The binder covered a mostly helical face of the lasso peptide biosynthesis B2 protein from Chitinophagia. This surface had a nonpolar middle, arginines along its rim, and a tyrosine and a tryptophan at one end. All structures and outcomes here were computed rather than measured, so they remain unverified predictions.

Target sequence, possibly a single domain: MGKPVDLHYQISDPSADQLTTLRAVKLALSRCHRYVPWNTECYTQALTARIMLRRRQIPMLLFVGFKKQEAGPLQGHAWTSCGSYILTGYRADLSSYSINGCFL

Starting 69-residue minibinder: MSKKNKKLFKKIEKKVKKLDKKTESDDISDEELAKVILTKFALHFIKKSKLSDKRIEKILKGLAKMLGI

Predicted structure:
């Protein structure tokens, strides 16, 4: 999962060169998406993105969070970002998730 | 795990070990790297989880298709 940091820890937005790399990584992961359609996909994609960005020496944060539902258990999710750029795990309702962990 | 699943698991494992050597030489594309890492996580998940043979088969077939097996 990486090194745990404060939940409000922040990193800079990507440079133009970093953004080019981030878009290439996102495309590669999205091309693999159709082969790995199981419940823990968001966690696997987040961890994969972390490994790929470490090879490229681009810092990113991995978030683990939960959303309460009216019925049933807490809905868990994982997503990754480089500053304001969301690399994996984008959802329109991310703001409704409570963050449980933040990892470098 | 069934005999059918064990056979496919080992075939995928052999393929990914071969590709993993490319990750060490930096000759691997982003897509190939993603496939290797995702496969390694999925195989680890299968080994550490008590999944039914039906669910294991679904995962392994997806991985095989992704790897071109």
């Amino acid at each position: 999962m990486g090194k745990p940091v404060d939940l409000h820890y922040q990193i800079s937005d990507p440079s133009a060169d970093q953004l080019t790399t981030l878009r290439a990584v996102k495309l590669a992961l999205s091309r693999c998406h159709r082969y790995v359609p199981w419940n823990t996909e968001c966690y696997t994609q987040a961890l994969t993105a972390r490994i790929m960005l470490r090879r490229r020496q681009i810092p990113m944060l991995l978030f683990v969070g939960f959303k309460k539902q009216e019925a049933g258990p807490l809905q868990g999710h994982a997503w990754t970002s480089c500053g304001s750029y969301i690399l994996t795990g984008y959802r329109a309702d991310l703001s409704s998730y409570s963050i449980n962990g933040c990892f470098l | 795990m069934s005999k059918k699943n064990k056979k496919l698991f080992k075939k995928i494992e052999k393929k990914v070990k071969k590709l993993d050597k490319k990750t060490e030489s930096d000759d691997i594309s982003d897509e190939e790297l993603a496939k290797v890492i995702l496969t390694k996580f999925a195989l680890h998940f299968i080994k550490k989880s008590k999944l039914s043979d039906k669910r294991i088969e679904k995962i392994l077939k997806g991985l095989a298709k992704m790897l071109g097996i």

The binder's second helix laid L33, A34, I37, L38 and F41 across the middle of the site, while its D30 and E31 formed salt bridges with target R56 and R31. Its third helix met target Y35 and W38. Each mutant was made from the best design so far and compared with it.

E31S+L33F left predicted affinity about the same. Serine gave up the salt bridge to target R31, while phenylalanine kept leucine's contacts with target M52 and R55 and added I51. The extra packing may have offset the lost charge pair, or neither mattered much. The starting design stayed in place.

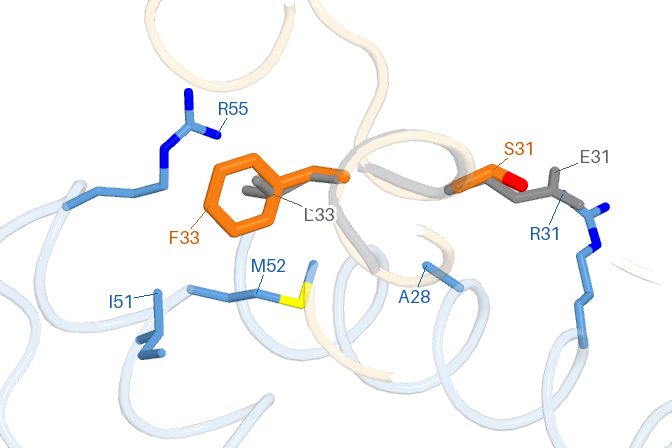
E31S and L33F beside target A28, R31, I51, M52 and R55, with old side chains in gray, new ones in orange and target residues in blue. These views use one predicted model apiece and draw its polar contacts as dashes; only those that persist from model to model count as bonds in the text.

E31T+L63F was predicted to be harmless. Threonine replaced the salt bridge to target R31 with a hydrogen bond, and the phenylalanine on the third helix packed against target V36 and W38. Position 31 apparently did not need a charge, but with no net gain, neither edit was kept.

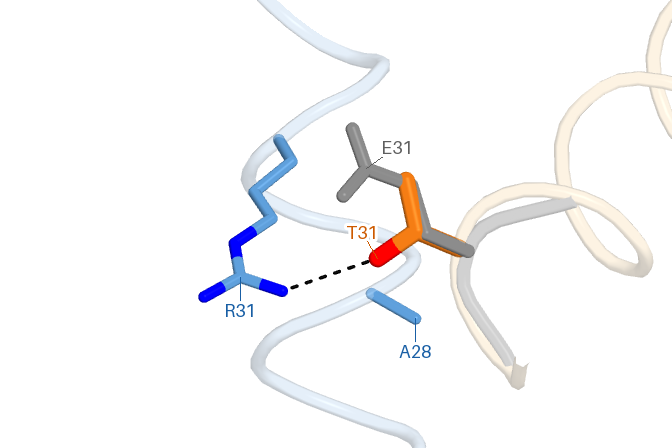
E31T with target A28 and R31.

For F41Y+G62A, the predicted effect was negative. Tyrosine touched the same target residues as phenylalanine, T44, L47 and I51, and alanine added packing on target Y35 and P37. These contacts did not explain the decline, though a hydroxyl on a largely nonpolar patch or a methyl group close to the target loop could have carried a cost.

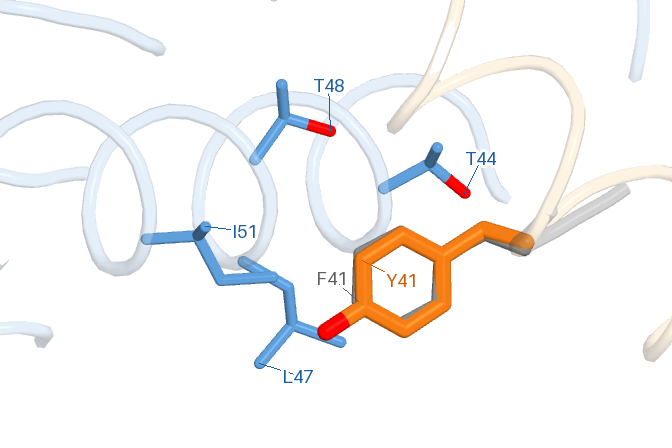
F41Y among target T44, L47, T48 and I51.

Predicted affinity was lower with E31S+M66I. Isoleucine kept methionine's contacts with target C32 and Y35 and added V36, but binder L38 lost touch with C32, and the salt bridge to target R31 was gone again. Since E31S had been tolerated before, suspicion fell on isoleucine, whose branch near the backbone may have fitted poorly.

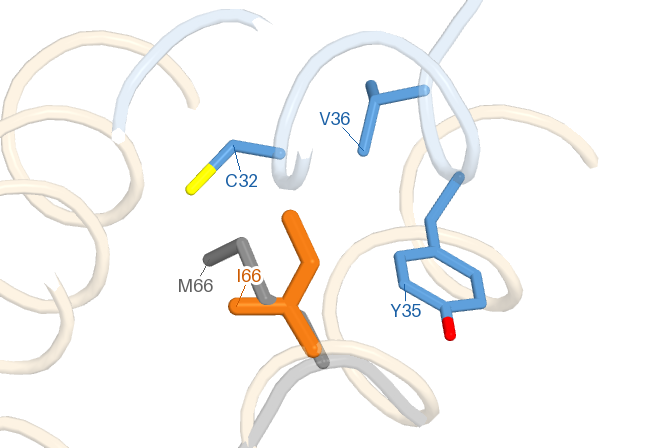
M66I against target C32, Y35 and V36.

D30V+I37Y was expected to reduce affinity. Valine traded the salt bridge to target R56 and packing on M52 for a contact with V25. Tyrosine sat on target T48 and I51, as isoleucine had. Either the missing charge or a bulky, partly polar ring in the middle of the interface could have been responsible.

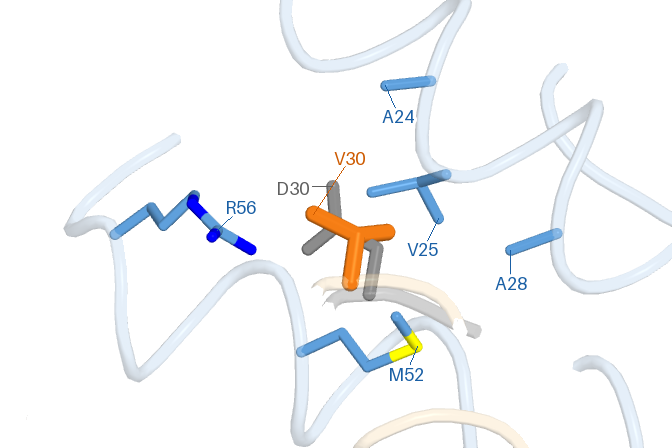
D30V near target A24, V25, A28, M52 and R56.

E31A+G62A was predicted to be harmful. Alanine at 31 lost target R31 and only grazed A28, while alanine at 62 again pressed on target Y35 and P37. G62A had now appeared in two unfavorable mutants, making it the likelier cause, although it was never tested alone.

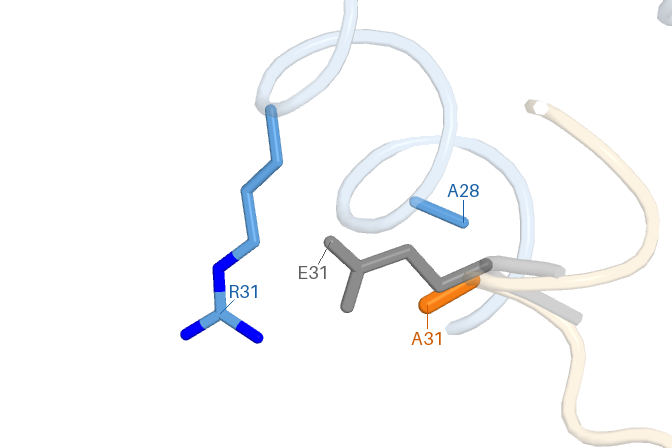
E31A with target A28 and R31.

With L33M+K65Q, predicted affinity hardly moved. Methionine covered target M52 and R55 as leucine had, and glutamine took over lysine's packing on target Y35. That contact probably relied on the side chain's carbons more than its charge. The starting design remained the best design so far.

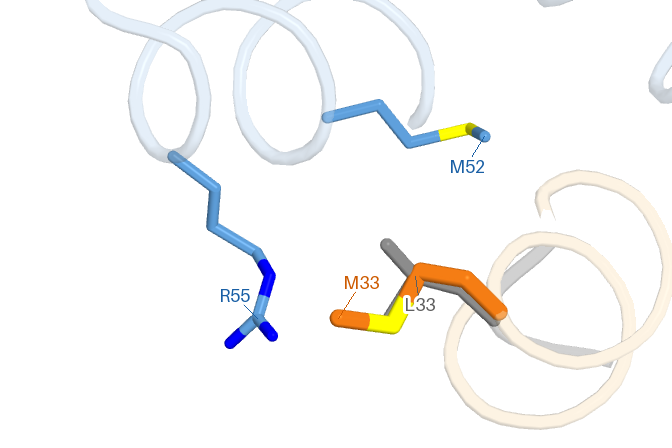
L33M beside target M52 and R55.

The predicted effect of A34Q+M66L was strongly negative. The model could no longer place the binder with confidence, so no new contacts could be read. Binder A34 had sat against target M52, plausibly with too little room for glutamine, but the loss of methionine from target C32 and Y35 could also have contributed.

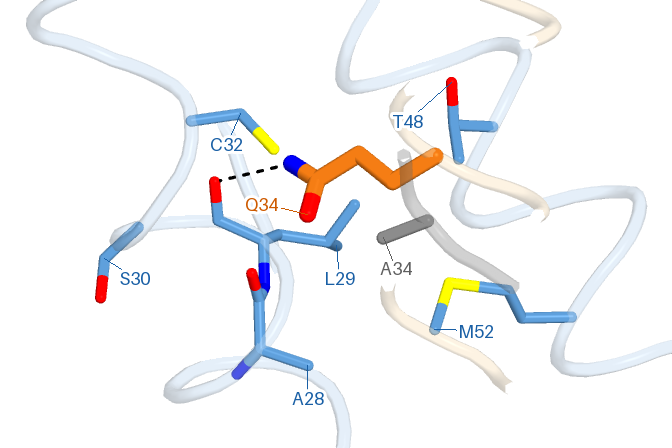
A34Q amid target A28, L29, S30, C32, T48 and M52.

L33E+F45R was expected to enhance affinity. Glutamate preserved leucine's packing on target M52 and R55 and added salt bridges to both R55 and R56, a natural match for this positive rim. Binder F45 had made no steady contact, and the arginine replacing it only brushed target W38 and E41. The new salt bridges offered the clearest explanation, though the edits were not separated. Both were carried forward in the new best design so far.

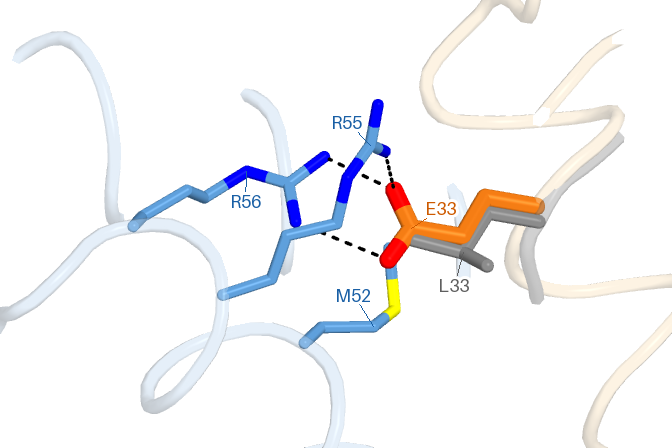
L33E beside target M52, R55 and R56.

I46V+L63F had essentially no predicted effect. Neither residue at binder position 46 made steady contact with the target. Phenylalanine at 63 kept leucine's contact with target V36 and reached N39, while binder I59 came away from target W38. For a second time a larger side chain at 63 brought no net benefit, and the pair was dropped.

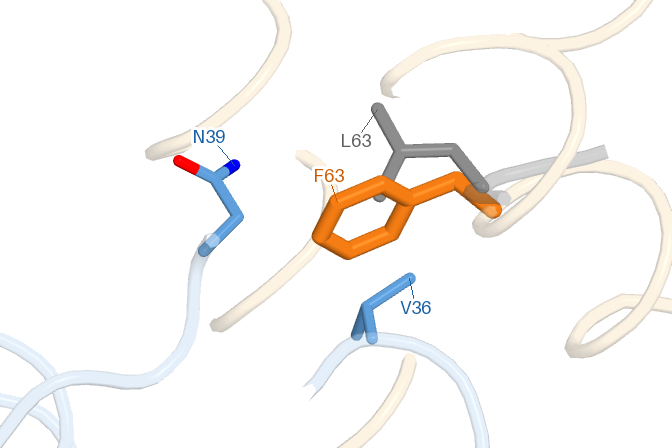
L63F with target V36 and N39.

Predicted affinity fell with I28L+I37E. The binder's loop residue 28 lost only a faint contact with target R55. Glutamate at 37 formed a salt bridge to R55, but the one from binder D26 disappeared. The glutamate also still lay on target T48 and I51, where burying a charge probably cost more than its pairing returned.

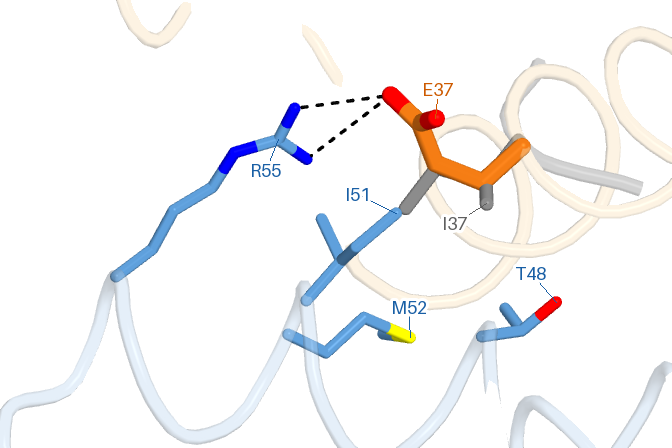
I37E among target T48, I51, M52 and R55.

D26W+M66L was predicted to be neutral and was not kept. Tryptophan exchanged the binder loop's salt bridge to target R55 for packing on R55 and R56, and leucine held methionine's contacts with target C32 and Y35. That leucine was tolerated here pointed to A34Q as the main problem in A34Q+M66L.

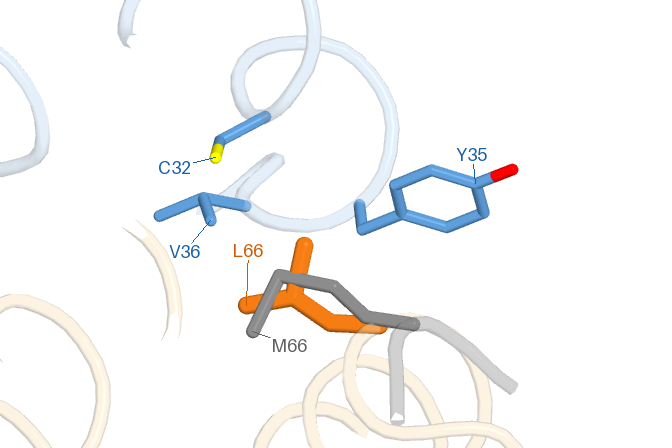
M66L against target C32, Y35 and V36.

Predicted affinity was higher with V36A+G62S. Binder residue 36 made no steady target contact before or after, and serine at 62 only skimmed target Y35 and W38. Elsewhere, binder T23, A42 and M66 gained packing on target R55, W38 and V36, respectively. The edited residues' own contacts did not explain the gain, which may have come from a small shift in how the helices sat. This mutant became the best design so far, now with four edits.

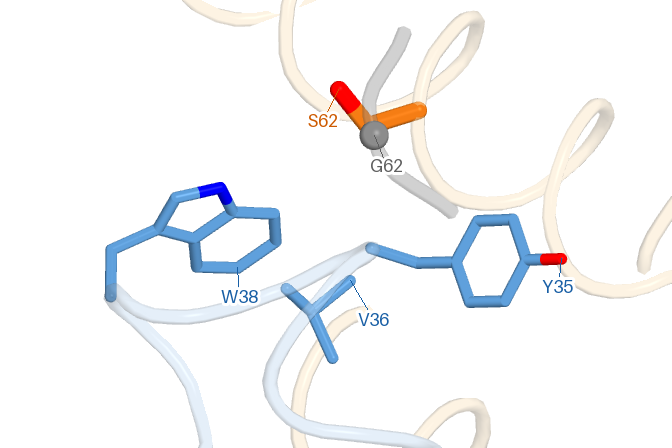
G62S near target Y35, V36 and W38.

A34R+I37Q was expected to reduce affinity sharply, and it left no reliable binding arrangement. Alanine had fitted against target A28 and M52, and isoleucine against T48 and I51. Replacing both with long polar side chains probably crowded the middle of the interface and spoiled its nonpolar packing.

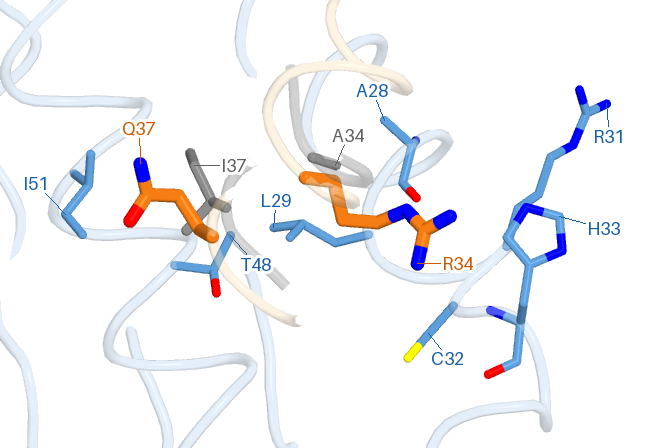
A34R and I37Q with target A28, L29, R31, C32, H33, T48 and I51.

A34N+I59L was predicted to be very harmful. Again the binder's placement was uncertain. Swapping isoleucine for leucine beside target W38 was chemically mild, so the likelier cause was asparagine, which was larger and more polar than the alanine facing target A28 and M52, and less suited to a helix.

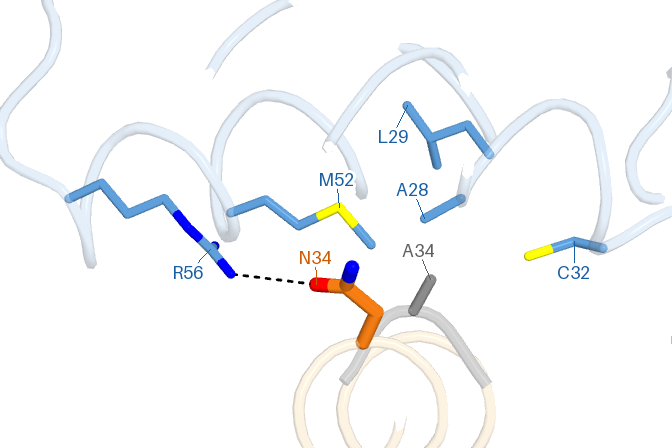
A34N amid target A28, L29, C32, M52 and R56.

I59A+K65H made little difference to predicted affinity and was set aside. Alanine gave up target W38 and touched P37 instead, while binder R45 picked up packing on W38, perhaps compensating. Histidine lay on target Y35 as lysine had. Neither third-helix position seemed to require its original side chain.

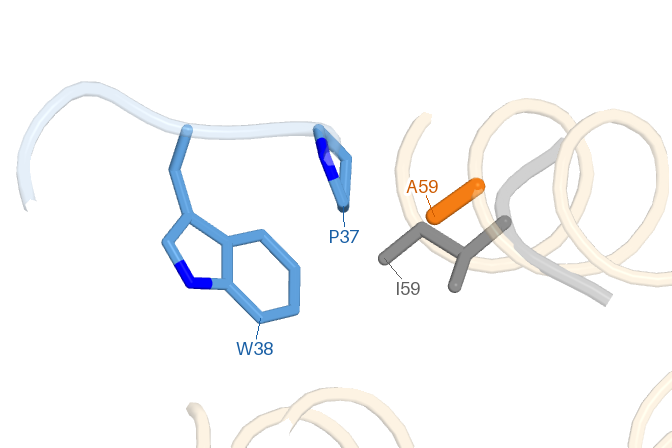
I59A beside target P37 and W38.

Predicted affinity was far lower with A34L+K65P. Leucine added target L29 and C32 to alanine's contacts with A28 and M52, but binder E31 lost its hold on target R31, as though the extra bulk had pushed the helix aside. Proline lost target Y35 and may have distorted the third helix. Either edit could have done the damage, but every enlargement at position 34 had now accompanied a large predicted loss.

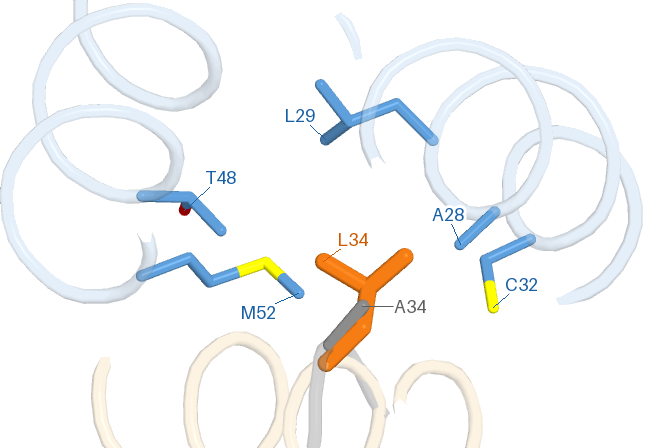
A34L amid target A28, L29, C32, T48 and M52.

The predicted effect of D26E+K35G was negligible, and neither edit was retained. Despite having the same charge as aspartate, glutamate lost the salt bridge to target R55, while binder residue 35 remained barely in contact with target C32. The loop's salt bridge looked dispensable, perhaps because binder E33 already paired with that arginine.

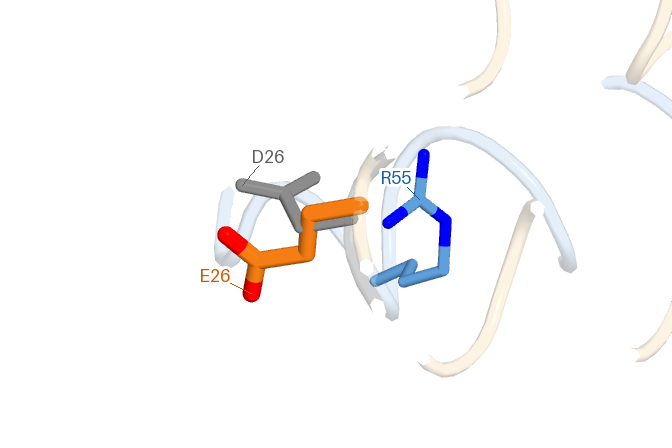
D26E with target R55.

T23L+A42G was predicted to be harmless, with no gain. Leucine on the first helix packed on target R55 as threonine had. Glycine gave up most of alanine's contact with target W38, while binder R45 gained packing there and may have filled in. These edits were not carried forward.

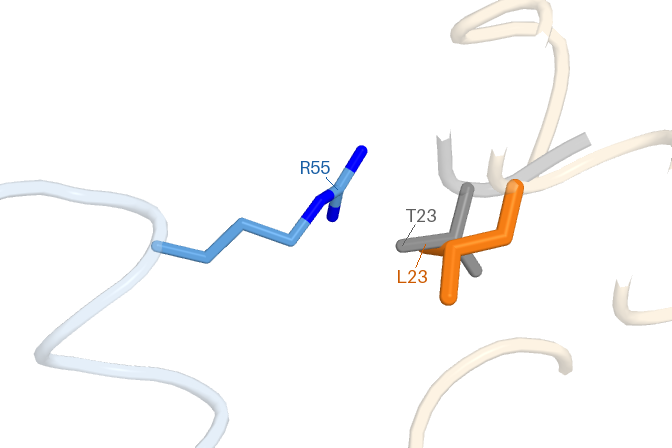
T23L with target R55.

The best design overall was L33E+V36A+F45R+G62S, with a confidently modelled interface and a predicted affinity far higher than that of the starting design. In its final model, binder R45 formed hydrogen bonds to target N39 and T44 and a salt bridge to E41, so it may have contributed more than its first faint contacts suggested.

Final sequence: MSKKNKKLFKKIEKKVKKLDKKTESDDISDEEEAKAILTKFALHRIKKSKLSDKRIEKILKSLAKMLGI

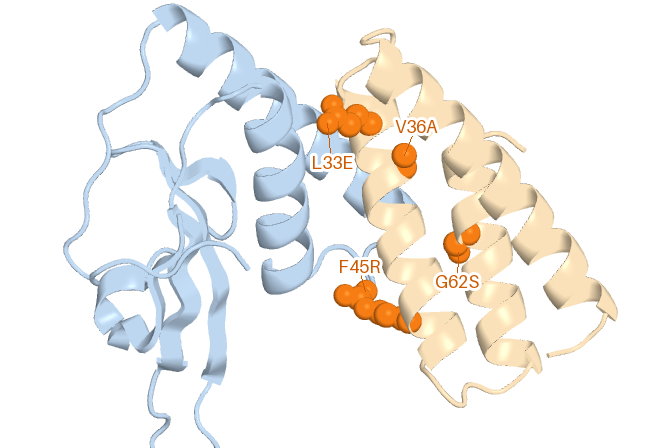
The whole final complex, with the target in pale blue, the binder in pale orange and side chains that differ from the start as orange spheres.

The predictions favored a closely fitting, nonpolar face on the binder's second helix. It had a small alanine at 34 against target A28 and M52, isoleucine at 37 on T48 and I51, and phenylalanine at 41 on T44, L47 and I51. Binder L38, never varied, completed it at target C32, T40 and T48.

Around that core, the predictions favored complementary charges: binder D30 and E33 facing target R55 and R56, and binder R45 near target E41. On the third helix, methionine or leucine suited position 66 against target C32 and Y35, and serine at 62 came with a predicted gain alongside V36A. Binder positions 23, 26, 31, 59 and 63 tolerated some change, as did 65 with glutamine or histidine.

Because edits came in pairs, the warnings were inferences. The strongest was against anything larger than alanine at binder position 34, followed by polar or charged side chains at 37. The predictions also gave reason to avoid valine at 30, tyrosine at 41, alanine at 62, proline at 65 and isoleucine at 66.